# Substitutions in a helical minibinder against a bacterial Ig domain

The surface covered by this binder was a patch of strands and adjoining loops on a bacterial Ig domain-containing protein from Pseudomonas lalkuanensis. It mixed aliphatic side chains and glycine with polar and charged groups, and the binder, an 85-residue helical protein, lay against it.

Target sequence: MRTTGALGGLLTGIVGILVPSARRYDWGISGTTSRPAGNSIRVEVTSSAGVTPLGTATPAANGTWRVTVSNSSIAPSSNPGATARSAFGTVRTSPVVAQ

Starting binder sequence: NKDFSDKQLLLYATILMSPNFKGAEEADNFFAKIVKIAKKNPKKRKLLTKFIRELIKIRRNTDDYKEAKKKKRKKFDKFKKKFNA

In silico complex, binder last:
């Protein structure tokens, strides 16, 4: 919460299993930053293949950011999590709620 | 958890409806307004939550992405009528 960097408290993360036989997943990771200008948020998730890049986000002026991936082949690990890294060096890791 | 947070509601709506919009940004812009209204109105929050759960069920039960998109569009149109009523 009280960082000089860029990332607010906990990340909000979700992953949904569409159909087990289809092995396709929707991912969403969101959070906030106290330094939106000039920032880029890099997000990784814990997948069945290990730590896997999910995407990057450019924060909105109000400090919110989001990475979403629809219909992805990236399968969550049994206990999934997300790590966000700002351009200013702040790192935050949170569990992901699996559906 | 049985009940979604406001952030989870927005995130789910954005993800699940992005194929029915021009992308995640357009869906997020639309549903951010919906979530703001729902925060102040428990009845509308229940409608939004029910809608999100219906979308999740459609995605789980419909292997074909295009069929899922069609079913989600039908639910979305019905949701809009109820939410704006």
């Amino acid at each position: 919460m009280r960082t000089t960097g860029a990332l607010g408290g906990l990340l909000t993360g979700i992953v949904g299993i569409l159909v087990p036989s289809a092995r396709r997943y929707d991912w969403g990771i969101s959070g906030t930053t106290s330094r939106p200008a000039g920032n880029s948020i890099r997000v990784e998730v814990t997948s069945s293949a290990g730590v896997t890049p999910l995407g990057t986000a450019t924060p909105a002026a109000n400090g919110t950011w989001r990475v979403t991936v629809s219909n992805s082949s990236i399968a969550p690990s049994s206990n999934p999590g997300a790590t966000a890294r700002s351009a200013f060096g702040t790192v935050r890791t949170s569990p992901v709620v699996a559906q | 958890n049985k009940d979604f947070s406001d952030k989870q509601l927005l995130l789910y709506a954005t993800i699940l409806m992005s194929p029915n919009f021009k992308g995640a940004e357009e869906a997020d812009n639309f549903f951010a307004k919906i979530v703001k209204i729902a925060k102040k109105n428990p009845k509308k929050r229940k409608l939004l939550t029910k809608f999100i759960r219906e979308l999740i069920k459609i995605r789980r039960n419909t292997d074909d992405y295009k069929e899922a998109k069609k079913k989600k569009r039908k639910k979305f149109d019905k949701f809009k009528k109820k939410f704006n009523a």

Every structure and outcome here was computed, and no affinity was measured. Each mutant carried one substitution in the binder and was compared with the current lead, the best design up to that point.

## Mutant 1: R59L

R59, on the binder's third helix, lay against the target's L18 and formed a salt bridge with its D26. Leucine there was predicted to destabilize the complex severely, and the mutant could not be placed reliably on the target. Leucine has neither arginine's reach nor its charge, so D26 was probably left without a partner.

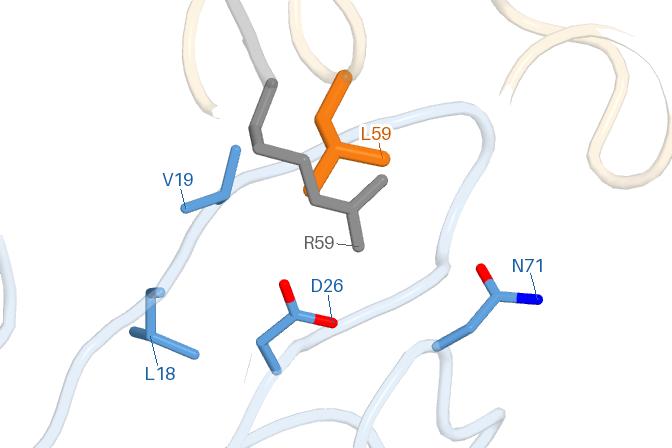
R59L near target L18, V19, D26 and N71, with the old side chain in gray, the new one in orange and target residues in blue. The close-ups each come from a single predicted structure, whose polar contacts are dashed; the text follows the consensus of the predictions, so the two can differ.

## Mutant 2: L11F

On the first helix, L11 nestled among target T12, I14, G28, I29, S30 and R66. The phenylalanine mutant scored far below the starting design and yielded no trustworthy binding mode. Both side chains are hydrophobic, which suggested a problem of shape: a rigid ring may not have fitted where the branched leucine did.

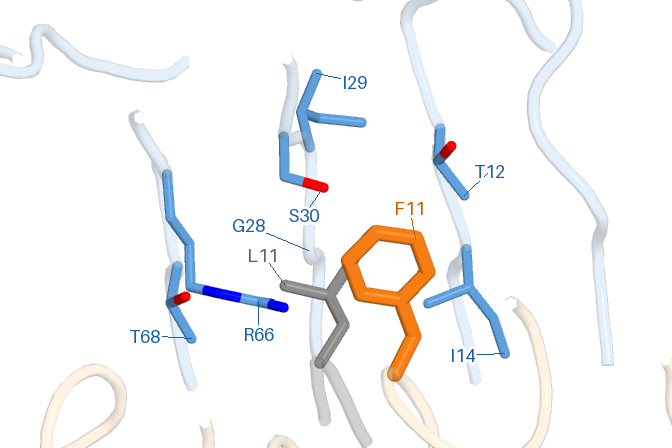
L11F among target T12, I14, G28, I29, S30 and R66.

## Mutant 3: I15Y

One helical turn along, I15 contacted target I14, D26, W27, G28 and T68. With tyrosine in its place, the modelled interaction got much weaker, and no dependable arrangement of the two proteins emerged. The helix presumably ran too close to the target's strands to accommodate a long aromatic side chain.

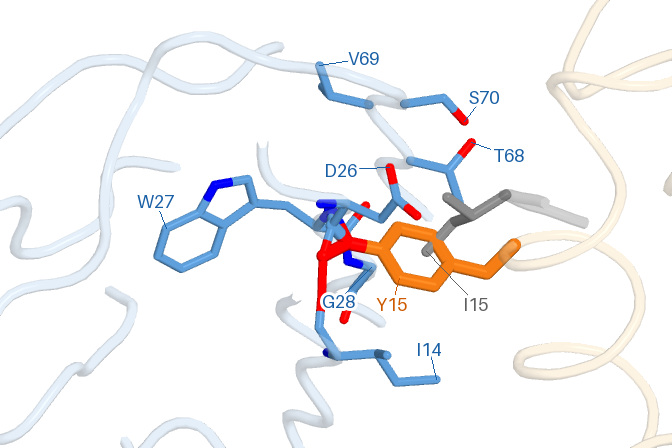
I15Y with target I14, D26, W27, G28 and T68.

## Mutant 4: I15K

Lysine was next put in place of the same isoleucine, whose target neighbours included the acidic D26 as well as W27 and G28. This mutant underperformed badly in silico, and its position on the target was uncertain. Any attraction to D26 seemed insufficient to pay for putting a charge into a closely packed site.

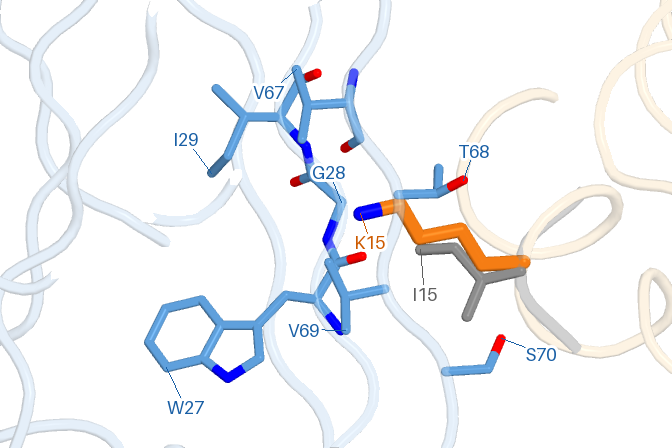
I15K laid onto the earlier design's pose, near target W27, G28 and T68.

## Mutant 5: D28F

D28, on the binder's second helix, rested against target R66 and formed a salt bridge with it. Phenylalanine was predicted to stabilize the complex greatly, and D28F became the current lead.

F28 still lay against R66. An aromatic face can cover an arginine and attract its cation, which may have been worth more than an exposed salt bridge. The first helix also changed partners: L11 exchanged target T12, I14 and R66 for V15 and I17, while binder K7 reached V15. Some of the gain may have come from this rearrangement.

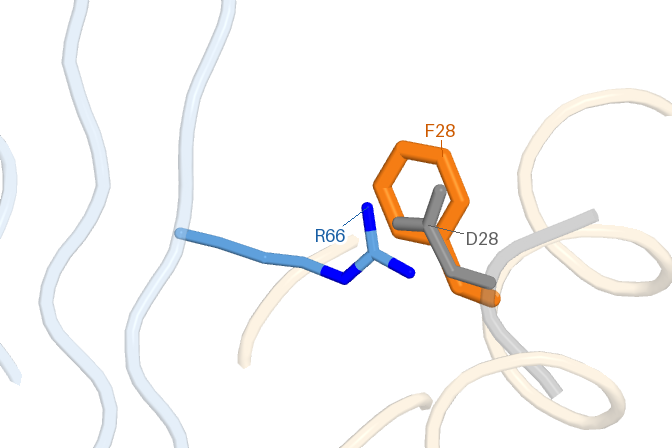
D28F beside target R66.

## Mutant 6: Y12W

In the new lead, Y12 of the first helix touched target I17, V19 and Q99, and hydrogen-bonded to Q99. Tryptophan scored far below tyrosine.

The binder shifted, with W12 meeting I14, V15, G16 and Q99 and making no hydrogen bond. Binder K7 lost V15, and L11 lost both V15 and I17. The larger indole apparently upset the packing that had arrived with F28.

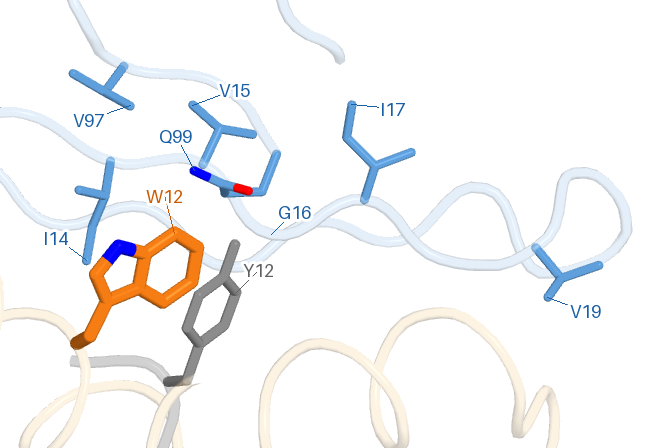
Y12W with target I14, V15, G16, I17, V19 and Q99.

## Mutant 7: A24E

A24, a turn before F28 on the second helix, only grazed target R66 and T68. The glutamate mutant outperformed the current lead in silico and replaced it, now carrying both D28F and A24E.

E24 reached both target residues, forming a salt bridge with R66 and a hydrogen bond with T68. The likely benefit was that R66 regained an acidic partner while keeping its aromatic one.

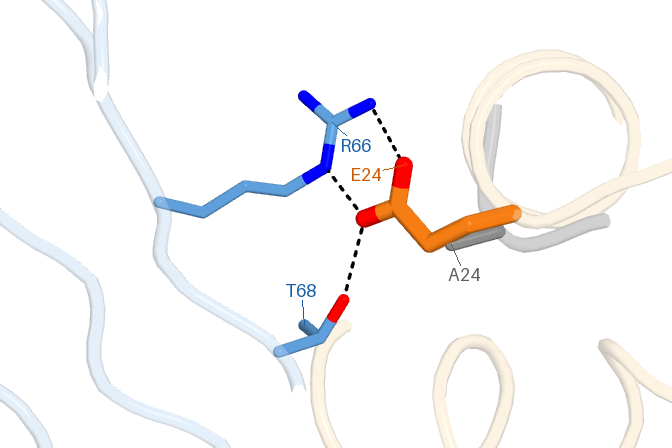
A24E facing target R66 and T68.

## Mutant 8: L11T

Binder L11 now sat among target V15, I17, G28, I29 and S30. Changing it to threonine made the modelled interaction much weaker.

T11 kept I17 and G28 and hydrogen-bonded to S30, but no longer reached V15 or I29, and binder R60 lost target P20. The hydrogen bond was apparently poor compensation for the lost nonpolar packing. Taken with L11F, this suggested a site with narrow limits on size and shape.

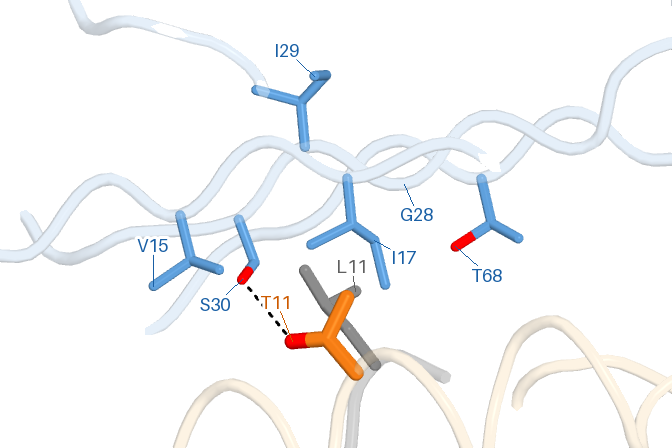
L11T among target V15, I17, G28, I29 and S30.

## Mutant 9: I15H

In the current lead, I15 was surrounded by target I17, D26, W27 and T68. Histidine was predicted to be very harmful, leaving no credible model of the complex. Like tyrosine, it brought a flat ring, and like both earlier replacements it brought polar atoms to a site that seemed to prefer an aliphatic group.

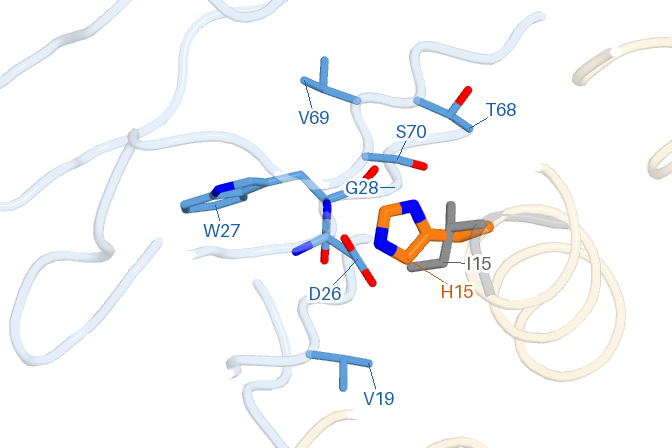
I15H laid onto the earlier design's pose, near target D26, W27, G28 and T68.

## Mutant 10: R60E

R60, on the third helix, touched target P20 and Q99 and hydrogen-bonded to the Q99 backbone. The charge reversal was predicted to destabilize the complex strongly, and the binder found no reliable placement. Glutamate cannot take over arginine's role as a hydrogen-bond donor. Since Q99 ends the target chain as modelled, repulsion from the terminal carboxylate may also have contributed.

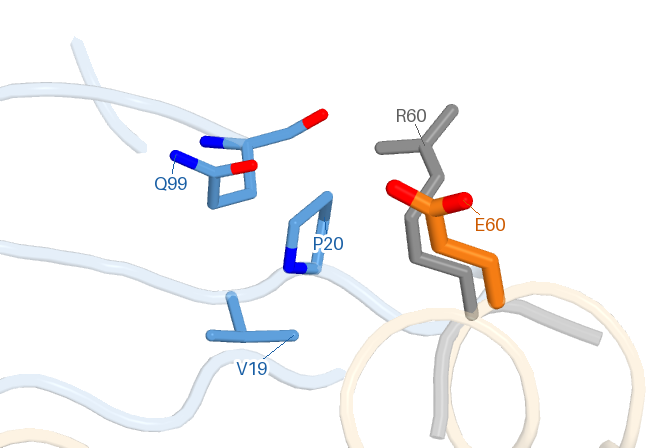
R60E laid onto the earlier design's pose, with target V19, P20 and Q99.

## Mutant 11: Y65R

From the fourth helix, Y65 leaned on N71 in a target loop. The arginine mutant fell far below the current lead in silico.

R65 made no persistent contact with the target. Elsewhere, binder Q8 gained target V15, but K7 lost its hydrogen bond to the G13 backbone, I15 lost W27, and E24 lost its packing against R66. The tyrosine ring may have steadied the whole binder, although its local contact did not explain such distant changes.

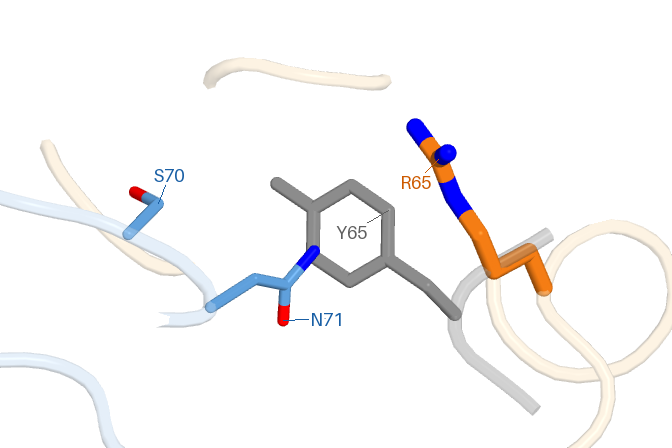
Y65R near target S70 and N71.

## Mutant 12: E24K

E24 contacted target R66 and T68, through a salt bridge and a hydrogen bond respectively. With lysine there, the modelled interaction weakened sharply.

K24 still touched T68 and hydrogen-bonded to its backbone, but had no contact with R66. Binder T62 and D63 also lost contacts with target S21 and A22, respectively. Like charges probably repelled, and the order of glutamate over alanine and lysine argued that R66 was the partner that mattered.

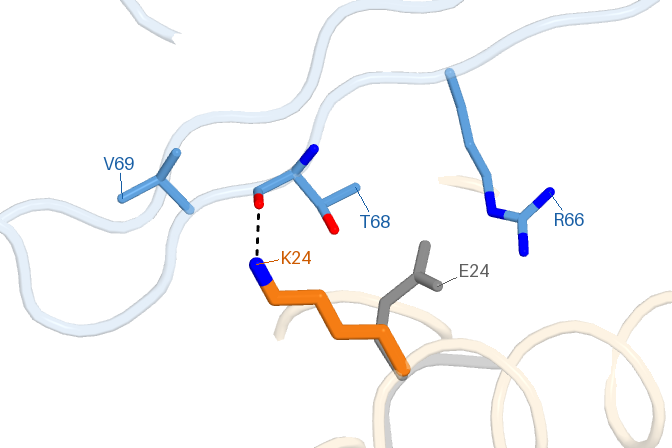
E24K with target R66, T68 and V69.

## Mutant 13: K7L

K7, early in the first helix, lay against target V15 and donated a hydrogen bond to the backbone of G13. The leucine mutant underperformed by a wide margin in silico.

L7 kept the V15 contact but could not make the hydrogen bond, and binder R60 lost target P20. Lysine seemed to do two jobs, packing with its aliphatic stem and holding the loop with its amine, and leucine could do only the first.

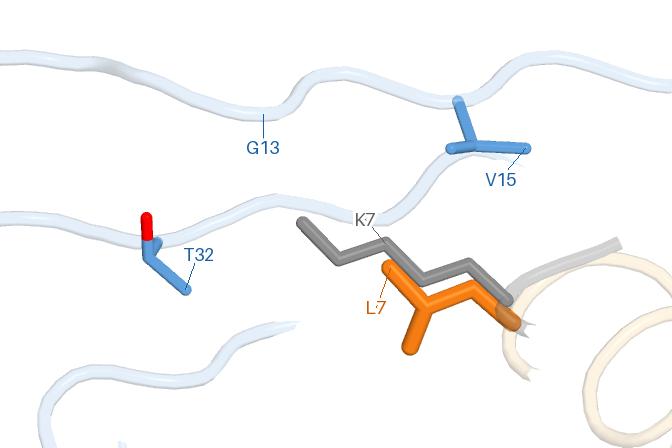
K7L with target G13, V15 and T32.

## Mutant 14: R59L

This substitution was revisited in the lead carrying F28 and E24. Here R59 touched target V19 and S21, hydrogen-bonded to S21 and N71, and kept its salt bridge with D26. Its backbone also bonded to S21.

Leucine was again predicted to be severely harmful, with no well-defined complex. The improvements on the second helix evidently could not cover for the loss of this polar network.

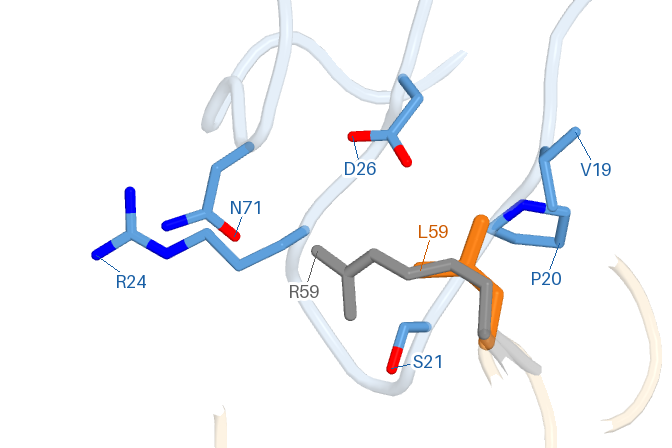
R59L laid onto the earlier design's pose, near target V19, S21, D26 and N71.

## Mutant 15: I15L

I15, still in contact with target I17, D26, W27 and T68, was changed to its isomer leucine. The mutant scored above the current lead and took its place, adding I15L to D28F and A24E.

L15 touched the same target residues. Binder R59 gained packing against D26, and D63 a hydrogen bond to S21, while E24 lost its packing against T68 and R60 lost P20. Those trades gave no clear explanation, but moving the branch point outward may have improved the fit while keeping the site aliphatic.

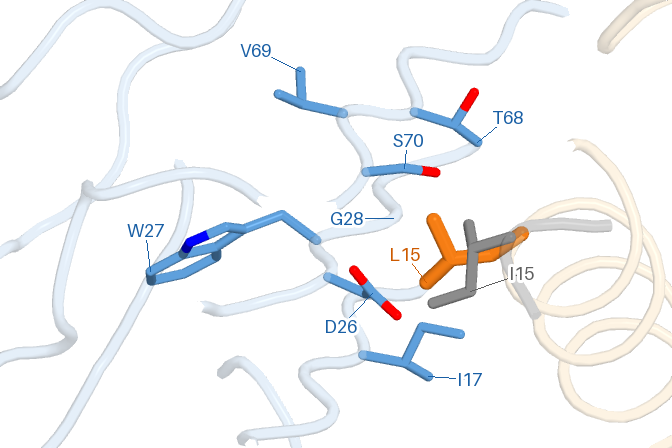
I15L among target I17, D26, W27, G28 and T68.

## Mutant 16: R59A

R59 now lay against target V19 and D26, with its salt bridge to D26 and hydrogen bonds to S21 and N71 intact. Trimming it to alanine was predicted to destabilize the complex greatly, and the binding mode became uncertain. Alanine is too small to clash, so all the R59 mutants were best explained by the loss of arginine's own interactions.

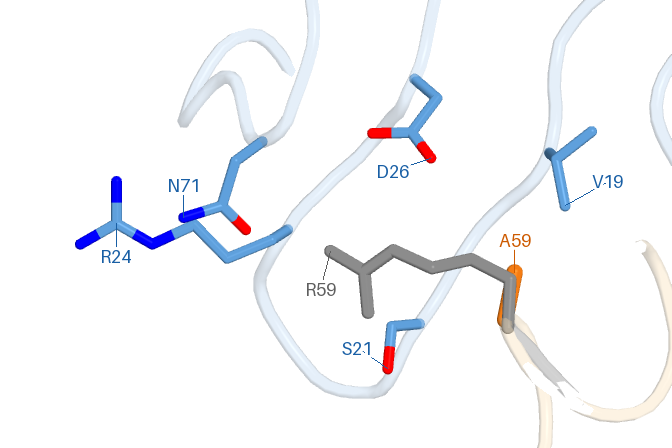
R59A laid onto the earlier design's pose, near target V19, S21, D26 and N71.

## Mutant 17: Y12I

Binder Y12 continued to contact target I17, V19 and Q99, with a hydrogen bond to Q99. Isoleucine was predicted to be harmless but no real help, so the current lead kept its tyrosine.

I12 retained I17 and Q99 without the hydrogen bond. Binder L16 gained target D26, while I56 lost V19 and D63 lost its bond to S21. The tyrosine hydroxyl therefore seemed dispensable, making bulk the likelier problem with tryptophan.

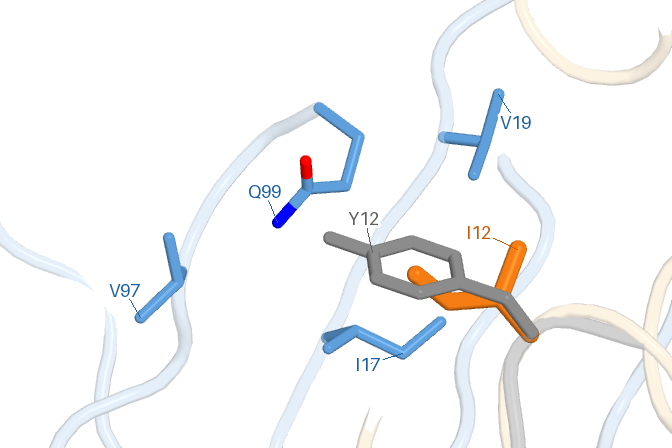
Y12I with target I17, V19, V97 and Q99.

## What this target wants from a binder

The best design combined I15L, A24E and D28F, and it scored far above the starting design, with a confidently predicted interface.

Final binder sequence: NKDFSDKQLLLYATLLMSPNFKGEEEAFNFFAKIVKIAKKNPKKRKLLTKFIRELIKIRRNTDDYKEAKKKKRKKFDKFKKKFNA

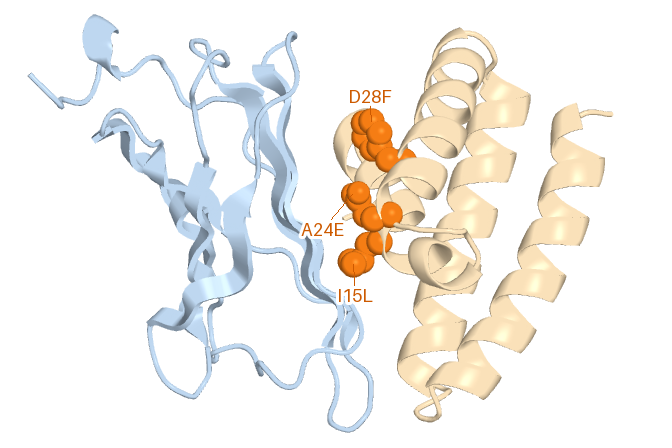
The final complex, with the target in pale blue, the binder in pale orange and the side chains changed from the start as orange spheres.

The predictions favored aliphatic packing from the first helix onto the target strands bearing V15, I17 and D26 to S30. Leucine was the best residue tried at binder positions 11 and 15. Phenylalanine or threonine at 11, and tyrosine, lysine or histidine at 15, were all heavily penalized. Position 12 accepted tyrosine or isoleucine but not tryptophan.

Around target R66, the models preferred an aromatic ring at binder position 28 and an acid at 24, where a positive charge was costly. Binder E25 also formed a salt bridge with R66 in the final model, though it was never varied.

Elsewhere, the predictions favored keeping the long basic side chains: binder R59 for target D26, S21 and N71, R60 for the Q99 backbone, and probably K7 for the edge around G13 and V15. They also favored tyrosine over arginine at 65, against target N71. The changes to avoid, by these predictions, were those that crowded the first helix, made its packing residues polar, or removed the hydrogen-bond donors around them.